Designing a nanobody against a nucleoside diphosphate kinase regulator

The target was the nucleoside diphosphate kinase regulator from Alphaproteobacteria.

Target sequence: MTDIRKDLAPAIVLGKSDHAKLTALAEAGLDRWPDLADRLLGELERAKVVPDDKVPDTIARMGSSVTYRTNAGQEQTVTLVYPADADIEKGRISVMTPIGTALIGLKTGQSITWRDRADKRHKLTVEAVKTAETV

Starting nanobody, numbered sequentially rather than by an antibody scheme: QVQLQESGGGLEQPGGSLRLSCATSGVDEFILGQGWYRQAPGKQRELVATFNDDGIIKYADFVEGRFTISRDNAKNTVYLQMNGLRPEDTAVYYCHAFYLGEDTLLLQKYWGQGTQVTVSS

Structure prediction before any mutation:
Amino acid sequence: MTDIRKDLAPAIVLGKSDHAKLTALAEAGLDRWPDLADRLLGELERAKVVPDDKVPDTIARMGSSVTYRTNAGQEQTVTLVYPADADIEKGRISVMTPIGTALIGLKTGQSITWRDRADKRHKLTVEAVKTAETV
Amino acid sequence: QVQLQESGGGLEQPGGSLRLSCATSGVDEFILGQGWYRQAPGKQRELVATFNDDGIIKYADFVEGRFTISRDNAKNTVYLQMNGLRPEDTAVYYCHAFYLGEDTLLLQKYWGQGTQVTVSS
């Protein structure tokens, strides 16, 4: 029997424009955030890319407010933004953070496994997504 | 464990200046924002100045250009230069940091113990 624990790594769903911008961000961030940028690039390579108007409202996209639940049952709500738009006092969290990288492109009800620096596994579950107002 | 230690408070006259310092130790790599809040007697704690990890700075409206937040990355120290002090600036000033727990992925807030700023009439 293999001693491989199965991580929850669903393919994320992204609109074409977000996928392109996030790829550029992650590539530019390899020197500054090597581990996070590498994780994000891996997610982007596996992503299902759809036209921007076909991204379901249940998918966490750039600008979405996401409520997630941890292993310990605690919940928090964050709004996913690009780094320049971060405003932590208002809960606007850069996608180039551990939580932002974990949540982008997930839908309500999906879970993902996050590994910390000690290689310990953590599970996050998306409880709710509220997309930004449509333009 | 993140620890925040303020210094630089004291008594000053109107129009005077003070420089507050906040030394940070035990920091993980994901500090999302740092800054200053204040609390006057009988009032709620309010934002004074903050910056995020991208370097974007935000000041409360009451600062009116009198205070400047800055950071010395080599010393892991955040400063608040306070000029043009007024009696209404009298408060306990708290250093503040937002931190993302790497193993919990929860936003956590850290506070210093506070430093008193008093501006006499």

All structures and outcomes here were computed predictions, untested by experiment.

1. L105M changed a CDR3 leucine that lay against target P98, I99, W114 and L124 and made a backbone hydrogen bond to Y68. Its predicted effect was to improve binding over the starting design, and it became the baseline. Methionine kept those contacts and reached target H122, suggesting that a longer, flexible chain fitted this largely hydrophobic patch better. Elsewhere, binder L107 gained target I99, while binder L32 lost target T97 and binder D103 lost its backbone bond to H122.

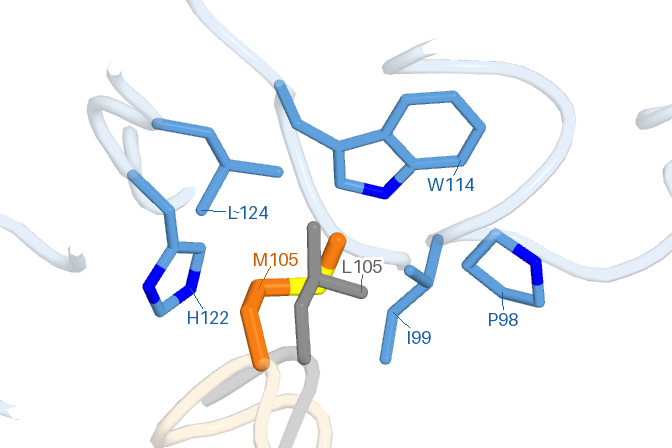
L105M beside target P98, I99, W114, H122 and L124, with the old side chain gray, the new one orange and target residues blue. Only one of the repeated predictions is pictured each time, with dashes for its possible hydrogen bonds; some don't hold up in repeat predictions, and the text doesn't count them.

2. The next candidate combined L100M, E102Q and L107Q in CDR3. L100 had touched target P98 and I99; E102 had engaged target D116, R117 and H122; and L107 had met target I99 and Q76. With these changes, recognition was predicted to deteriorate sharply, and the baseline stayed. The complex could not be modelled reliably, so there were no contacts to explain the loss.

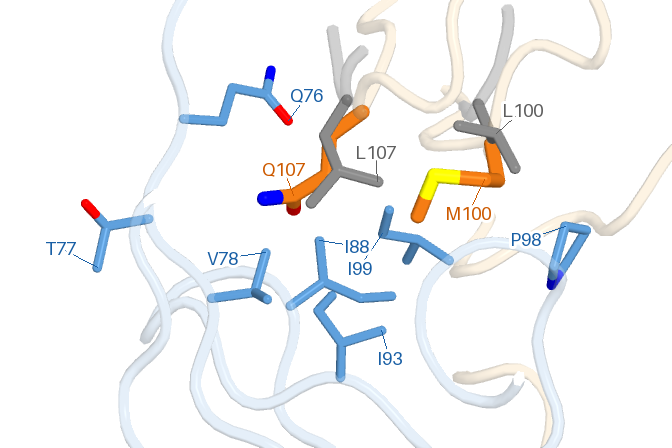
L107Q and L100M with target Q76, I88, I93, P98 and I99.

3. E29Q in CDR1 came with D54Y and K58Y in CDR2, replacing residues salt-bridged to target R117, R32 and D87, respectively. The result was no real shift in predicted binding, and none was kept. Q29 hydrogen-bonded to R117, Y54 lay against target W33 and P83, and Y58 found no lasting partner. Either the bridges mattered little or new packing offset their loss.

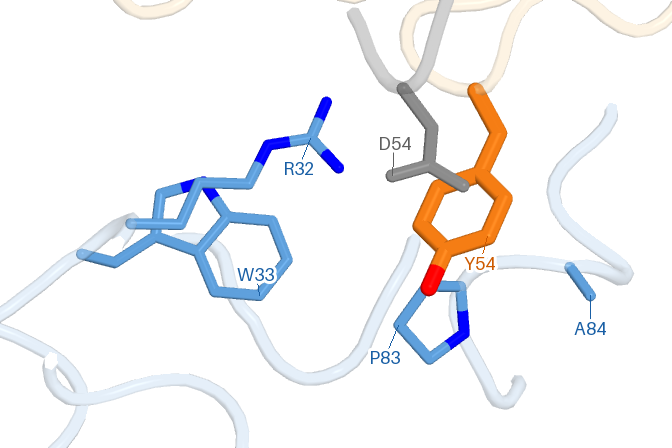
D54Y near target R32, W33, P83 and A84.

4. D54W alone replaced the aspartate that paired with target R32 and rested on P83. It did essentially nothing to predicted binding and was dropped. Tryptophan contacted target L25, W33 and P83, apparently an even trade of charge pairing for nonpolar surface.

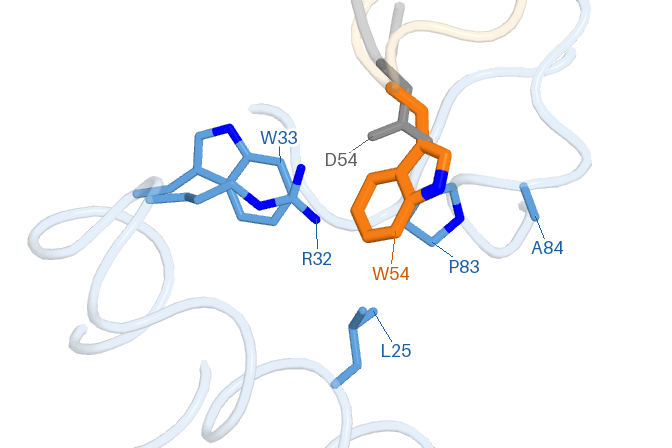
D54W with target L25, R32, W33 and P83.

5. L100Y and L106A altered CDR3 leucines, the former against target P98 and I99, the latter across target T70, Q74 and Q76. Recognition was expected to deteriorate, and both were set aside. No dependable binding geometry emerged. Crowding by tyrosine or lost packing with alanine was plausible, but neither could be confirmed.

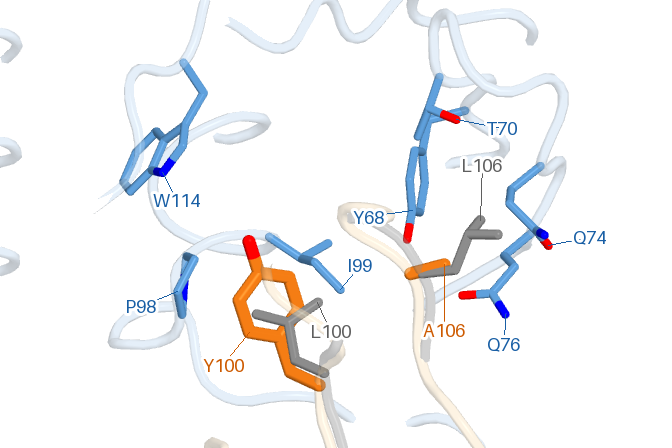
L106A and L100Y with target T70, Q74, Q76, P98 and I99.

6. E29D shortened the CDR1 acid that formed a salt bridge with target R117. This brought no appreciable shift in computed binding, so the baseline stood. Aspartate preserved the bridge and binder D28 gained packing against the same arginine, whose flexibility probably accommodated either acid.

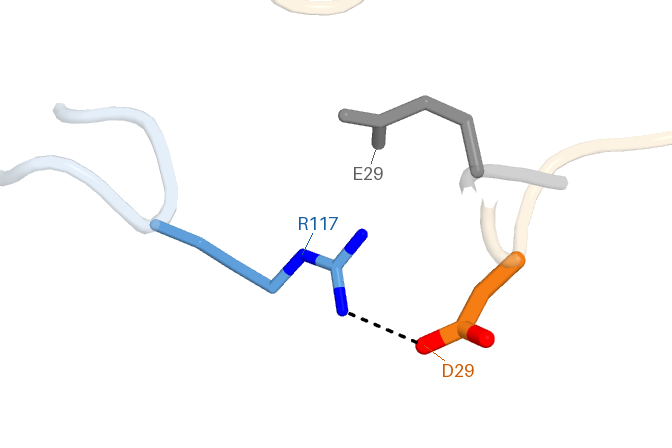
E29D beside target R117, with the old binder superimposed on the new pose.

7. F98Y, E102D and T104D were made together in CDR3. F98 had rested on target I88 and E89, E102 had contacted target D116, R117 and H122, and T104 had only grazed target T70 and H122. Their predicted effect was to reduce binding severely, and they were discarded. Without a trustworthy model of the complex, the added hydroxyl, shorter acid and extra charge all remained suspects.

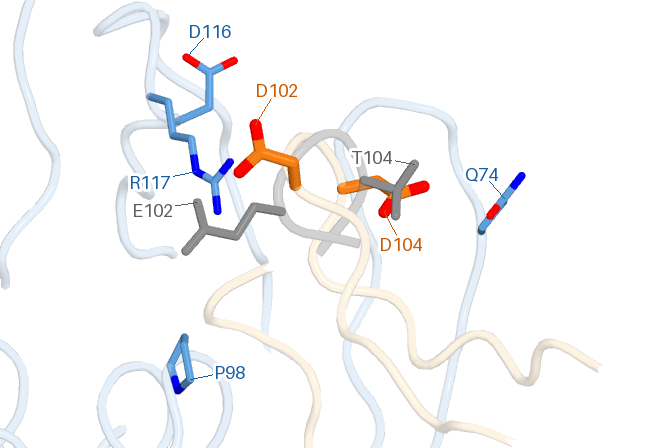
E102D and T104D near target Q74, P98, D116 and R117.

8. D53H and L107I changed a CDR2 aspartate that brushed target R32 and a CDR3 leucine that touched target I99, with a backbone bond to Q76. Recognition was predicted to improve, and both joined the baseline. H53 packed against and hydrogen-bonded to target W33. I107 kept the backbone bond but now met target I88 and I93, while binder L32 regained target T97. The histidine ring or the fit of isoleucine against aliphatic neighbours could have helped, although neither was tested alone.

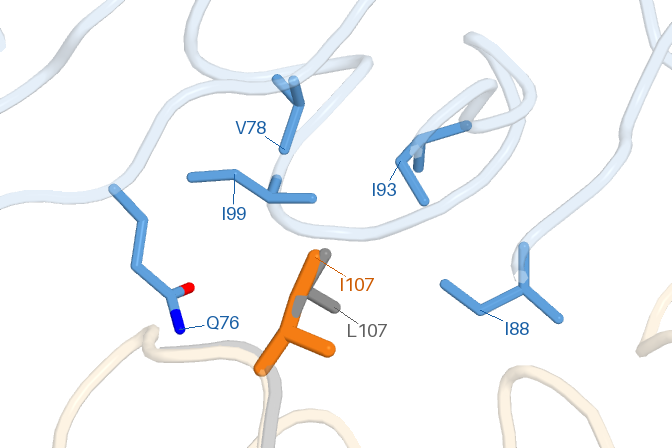
L107I among target Q76, V78, I88, I93 and I99.

9. D103S replaced a CDR3 aspartate that held target H122 through a backbone hydrogen bond. What followed was no notable shift in modelled binding, and aspartate stayed. Serine made the same bond, which suggested that the carboxylate contributed little.

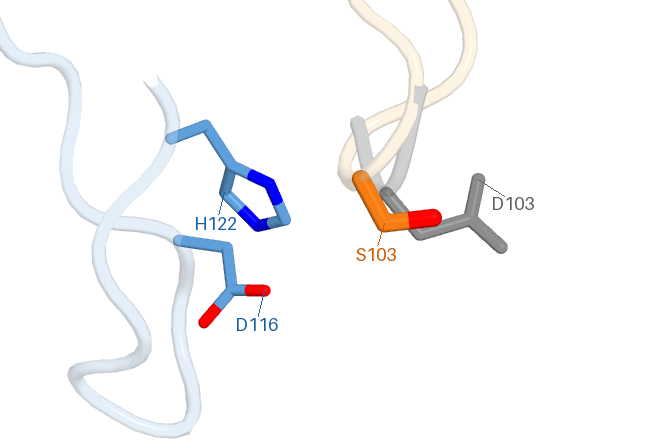
D103S beside target D116 and H122.

10. D54L removed the CDR2 aspartate that, in this baseline, touched target P83 and hydrogen-bonded to S94. The change reduced predicted binding and was rejected. Leucine contacted target W33 and P83 but could not bond to S94. Binder H53 also lost its hydrogen bond to W33, and binder D28 its salt bridge to target R117. Since aromatics had been tolerated here before H53 arrived, disturbed polar contacts seemed a likelier cause than hydrophobicity itself.

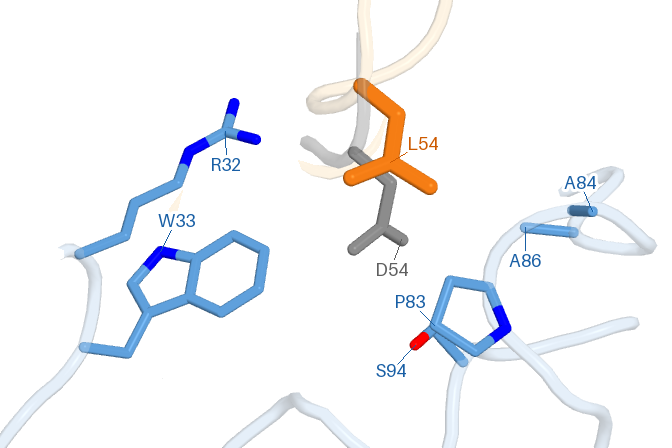
D54L with target R32, W33, P83 and S94.

11. G33I and I107Y enlarged a CDR1 glycine that scarcely reached target I88 and the CDR3 isoleucine seated on target I88 and I93. Recognition was predicted to deteriorate greatly, and the baseline held. Binder I33 contacted I88, while Y107 met target V78, I93 and I99 and hydrogen-bonded to T97. However, binder H53 switched hydrogen-bond partners, D54 lost target P83, and F98 lost target E89. The added bulk may have unsettled the wider interface.

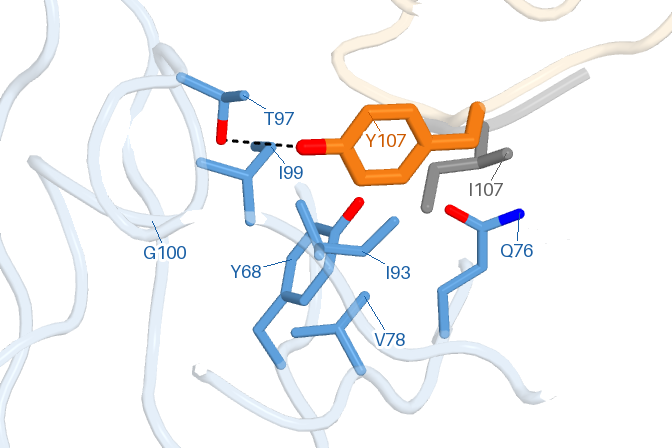
I107Y among target Q76, V78, I93, T97 and I99.

12. Y99M, E102L and L106I were combined in CDR3. Y99 had no persistent target partner, E102 had a salt bridge to target R117 and a backbone bond to H122, and L106 lay along target Y68, T70, Q74 and Q76. The result was an improvement in predicted binding, and all three entered the baseline. M99 still made no stable contact, and I106 kept its predecessor's partners except Y68. L102 packed against target P98 and formed a backbone bond to W114. Binder H53 exchanged its hydrogen bond to target W33 for one to the target M96 backbone, and gained T97. Nonpolar coverage of P98 was a plausible contributor, but the changes were not separated.

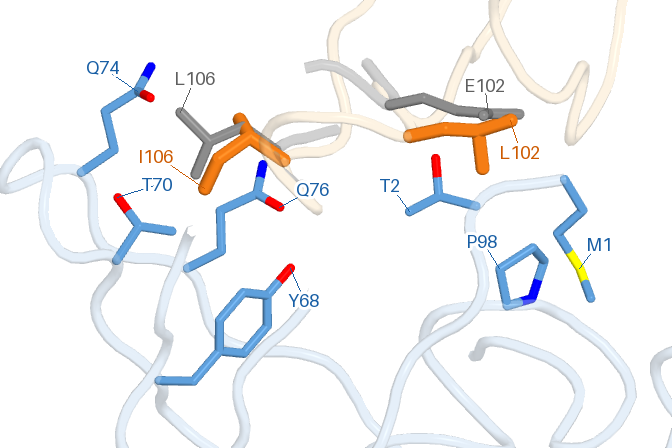
L106I and E102L with target Y68, T70, Q74, Q76 and P98.

13. L100I moved the branch point of the CDR3 leucine covering target P98 and I99. It did almost nothing to computed binding and was not adopted. Isoleucine retained only I99, binder I107 also reached that residue, and binder K58 lost its salt bridge to target D87. The gain and losses may have roughly cancelled.

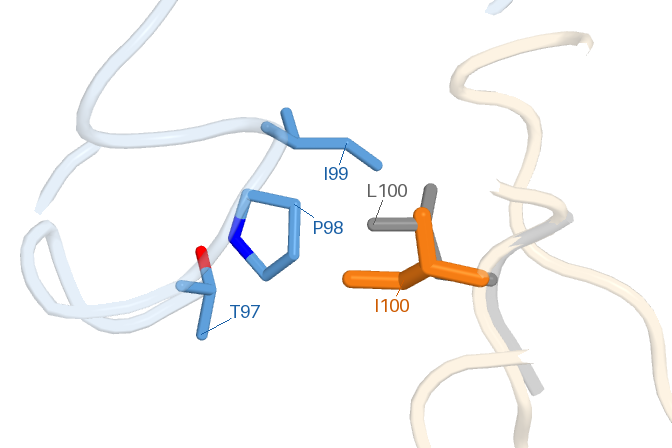
L100I beside target T97, P98 and I99.

14. F98K replaced the CDR3 ring lying against target I88 and E89. Recognition was expected to weaken, so phenylalanine remained. Lysine touched I88 and hydrogen-bonded to its backbone, but formed no salt bridge with E89. A broad nonpolar face probably suited this spot better than a flexible, charged chain.

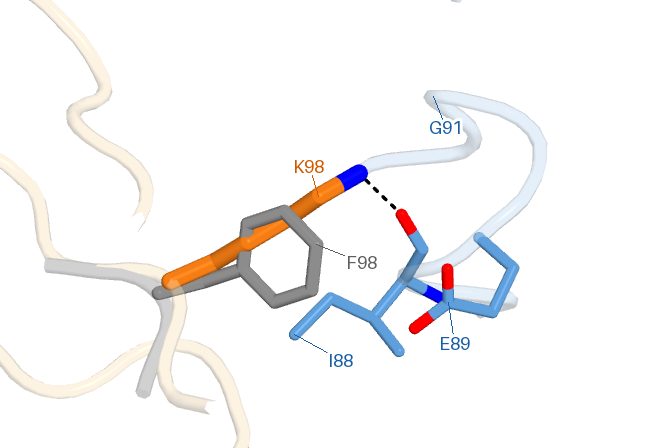
F98K near target I88, E89 and G91.

15. D103W and I107T changed a CDR3 aspartate now only skimming target W114, D116 and H122, and the isoleucine against target Q76 and I93. Together they brought a decline in predicted binding, and neither was retained. W103 packed against D116 and H122 and made a backbone bond to W114, while binder L102 lost its own. T107 added a hydrogen bond to Q76 but gave up I93. Lost hydrophobic contact or rearrangement of the loop could have outweighed the gains.

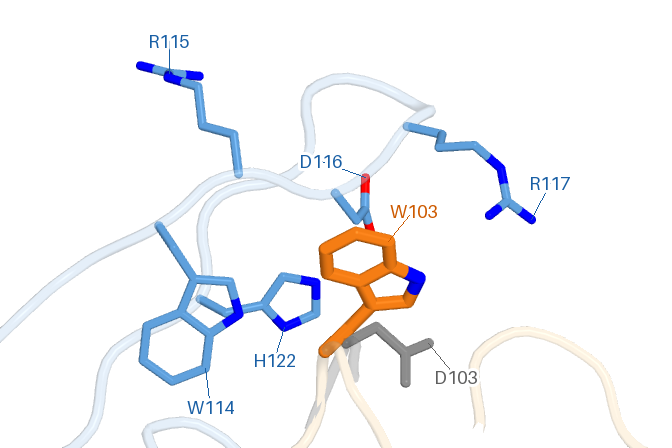
D103W with target W114, D116 and H122.

16. N52I and M105T altered a CDR2 asparagine at the fringe of target A86, D87 and I88, and the CDR3 methionine nestled among target I4, P98, I99, W114 and L124. Their predicted effect was to reduce binding, leaving the baseline in place. I52 settled against A86 and I88. T105 touched target M1, I99 and W114 and kept the backbone bond to target Y68, but lost I4, P98 and L124. Threonine was probably too short and polar for the patch, though N52I may have shared responsibility.

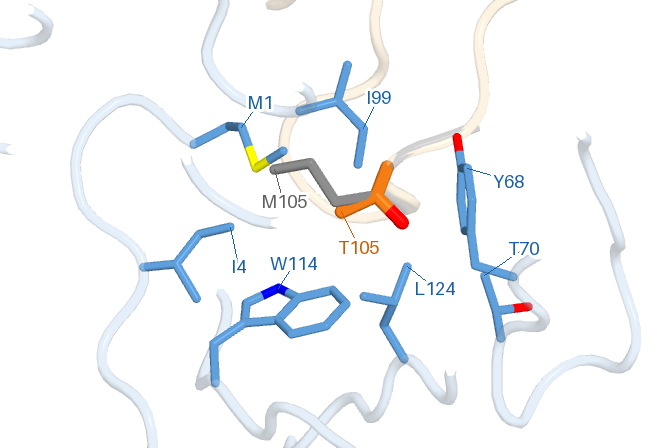
M105T among target M1, I4, Y68, I99, W114 and L124.

The best design was candidate 12, carrying D53H, Y99M, E102L, L105M, L106I and L107I. It was predicted to bind far better than the starting nanobody, with a confidently modelled interface.

Final sequence: QVQLQESGGGLEQPGGSLRLSCATSGVDEFILGQGWYRQAPGKQRELVATFNHDGIIKYADFVEGRFTISRDNAKNTVYLQMNGLRPEDTAVYYCHAFMLGLDTMIIQKYWGQGTQVTVSS

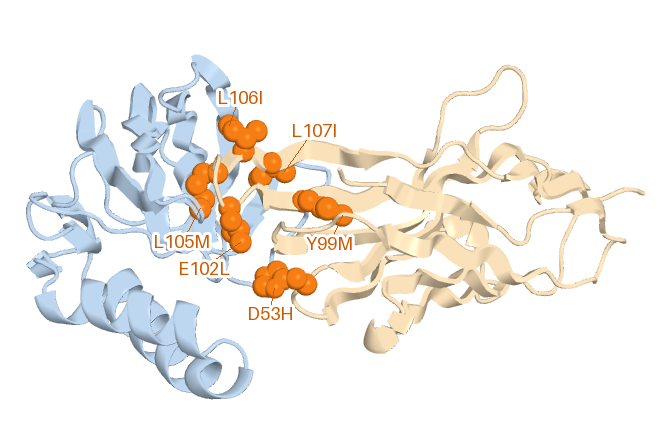
The whole final complex, with the target pale blue, the binder pale orange and side chains that differ from the start as orange spheres.

Overall, the predictions favored a hydrophobic CDR3 secured by backbone hydrogen bonds from binder positions 102, 105 and 107 to target W114, Y68 and Q76, respectively. The clearest preference was for long, flexible methionine at 105, against target P98, I99, W114 and L124. Around it, the favored binder had phenylalanine at 98 against target I88 and E89, and leucine or isoleucine at 100 against target I99. It also had leucine at 102 over target P98, isoleucine at 106 along target T70, Q74 and Q76, isoleucine at 107 against target I93, and histidine at 53 beside target W33 and T97, although support for these came only from combined changes.

Binder F30, L32 and I56 supplied further packing, and binder D28, Y37 and K58 made polar contacts with target R117, E89 and D87. The binder tolerated either acid at 29 and serine at 103. The predictions argued against lysine at 98 and, alongside H53, leucine at 54. More tentatively, they disfavored small residues at 105 or 106, polar or bulky ones at 107, and the combination of F98Y, E102D and T104D.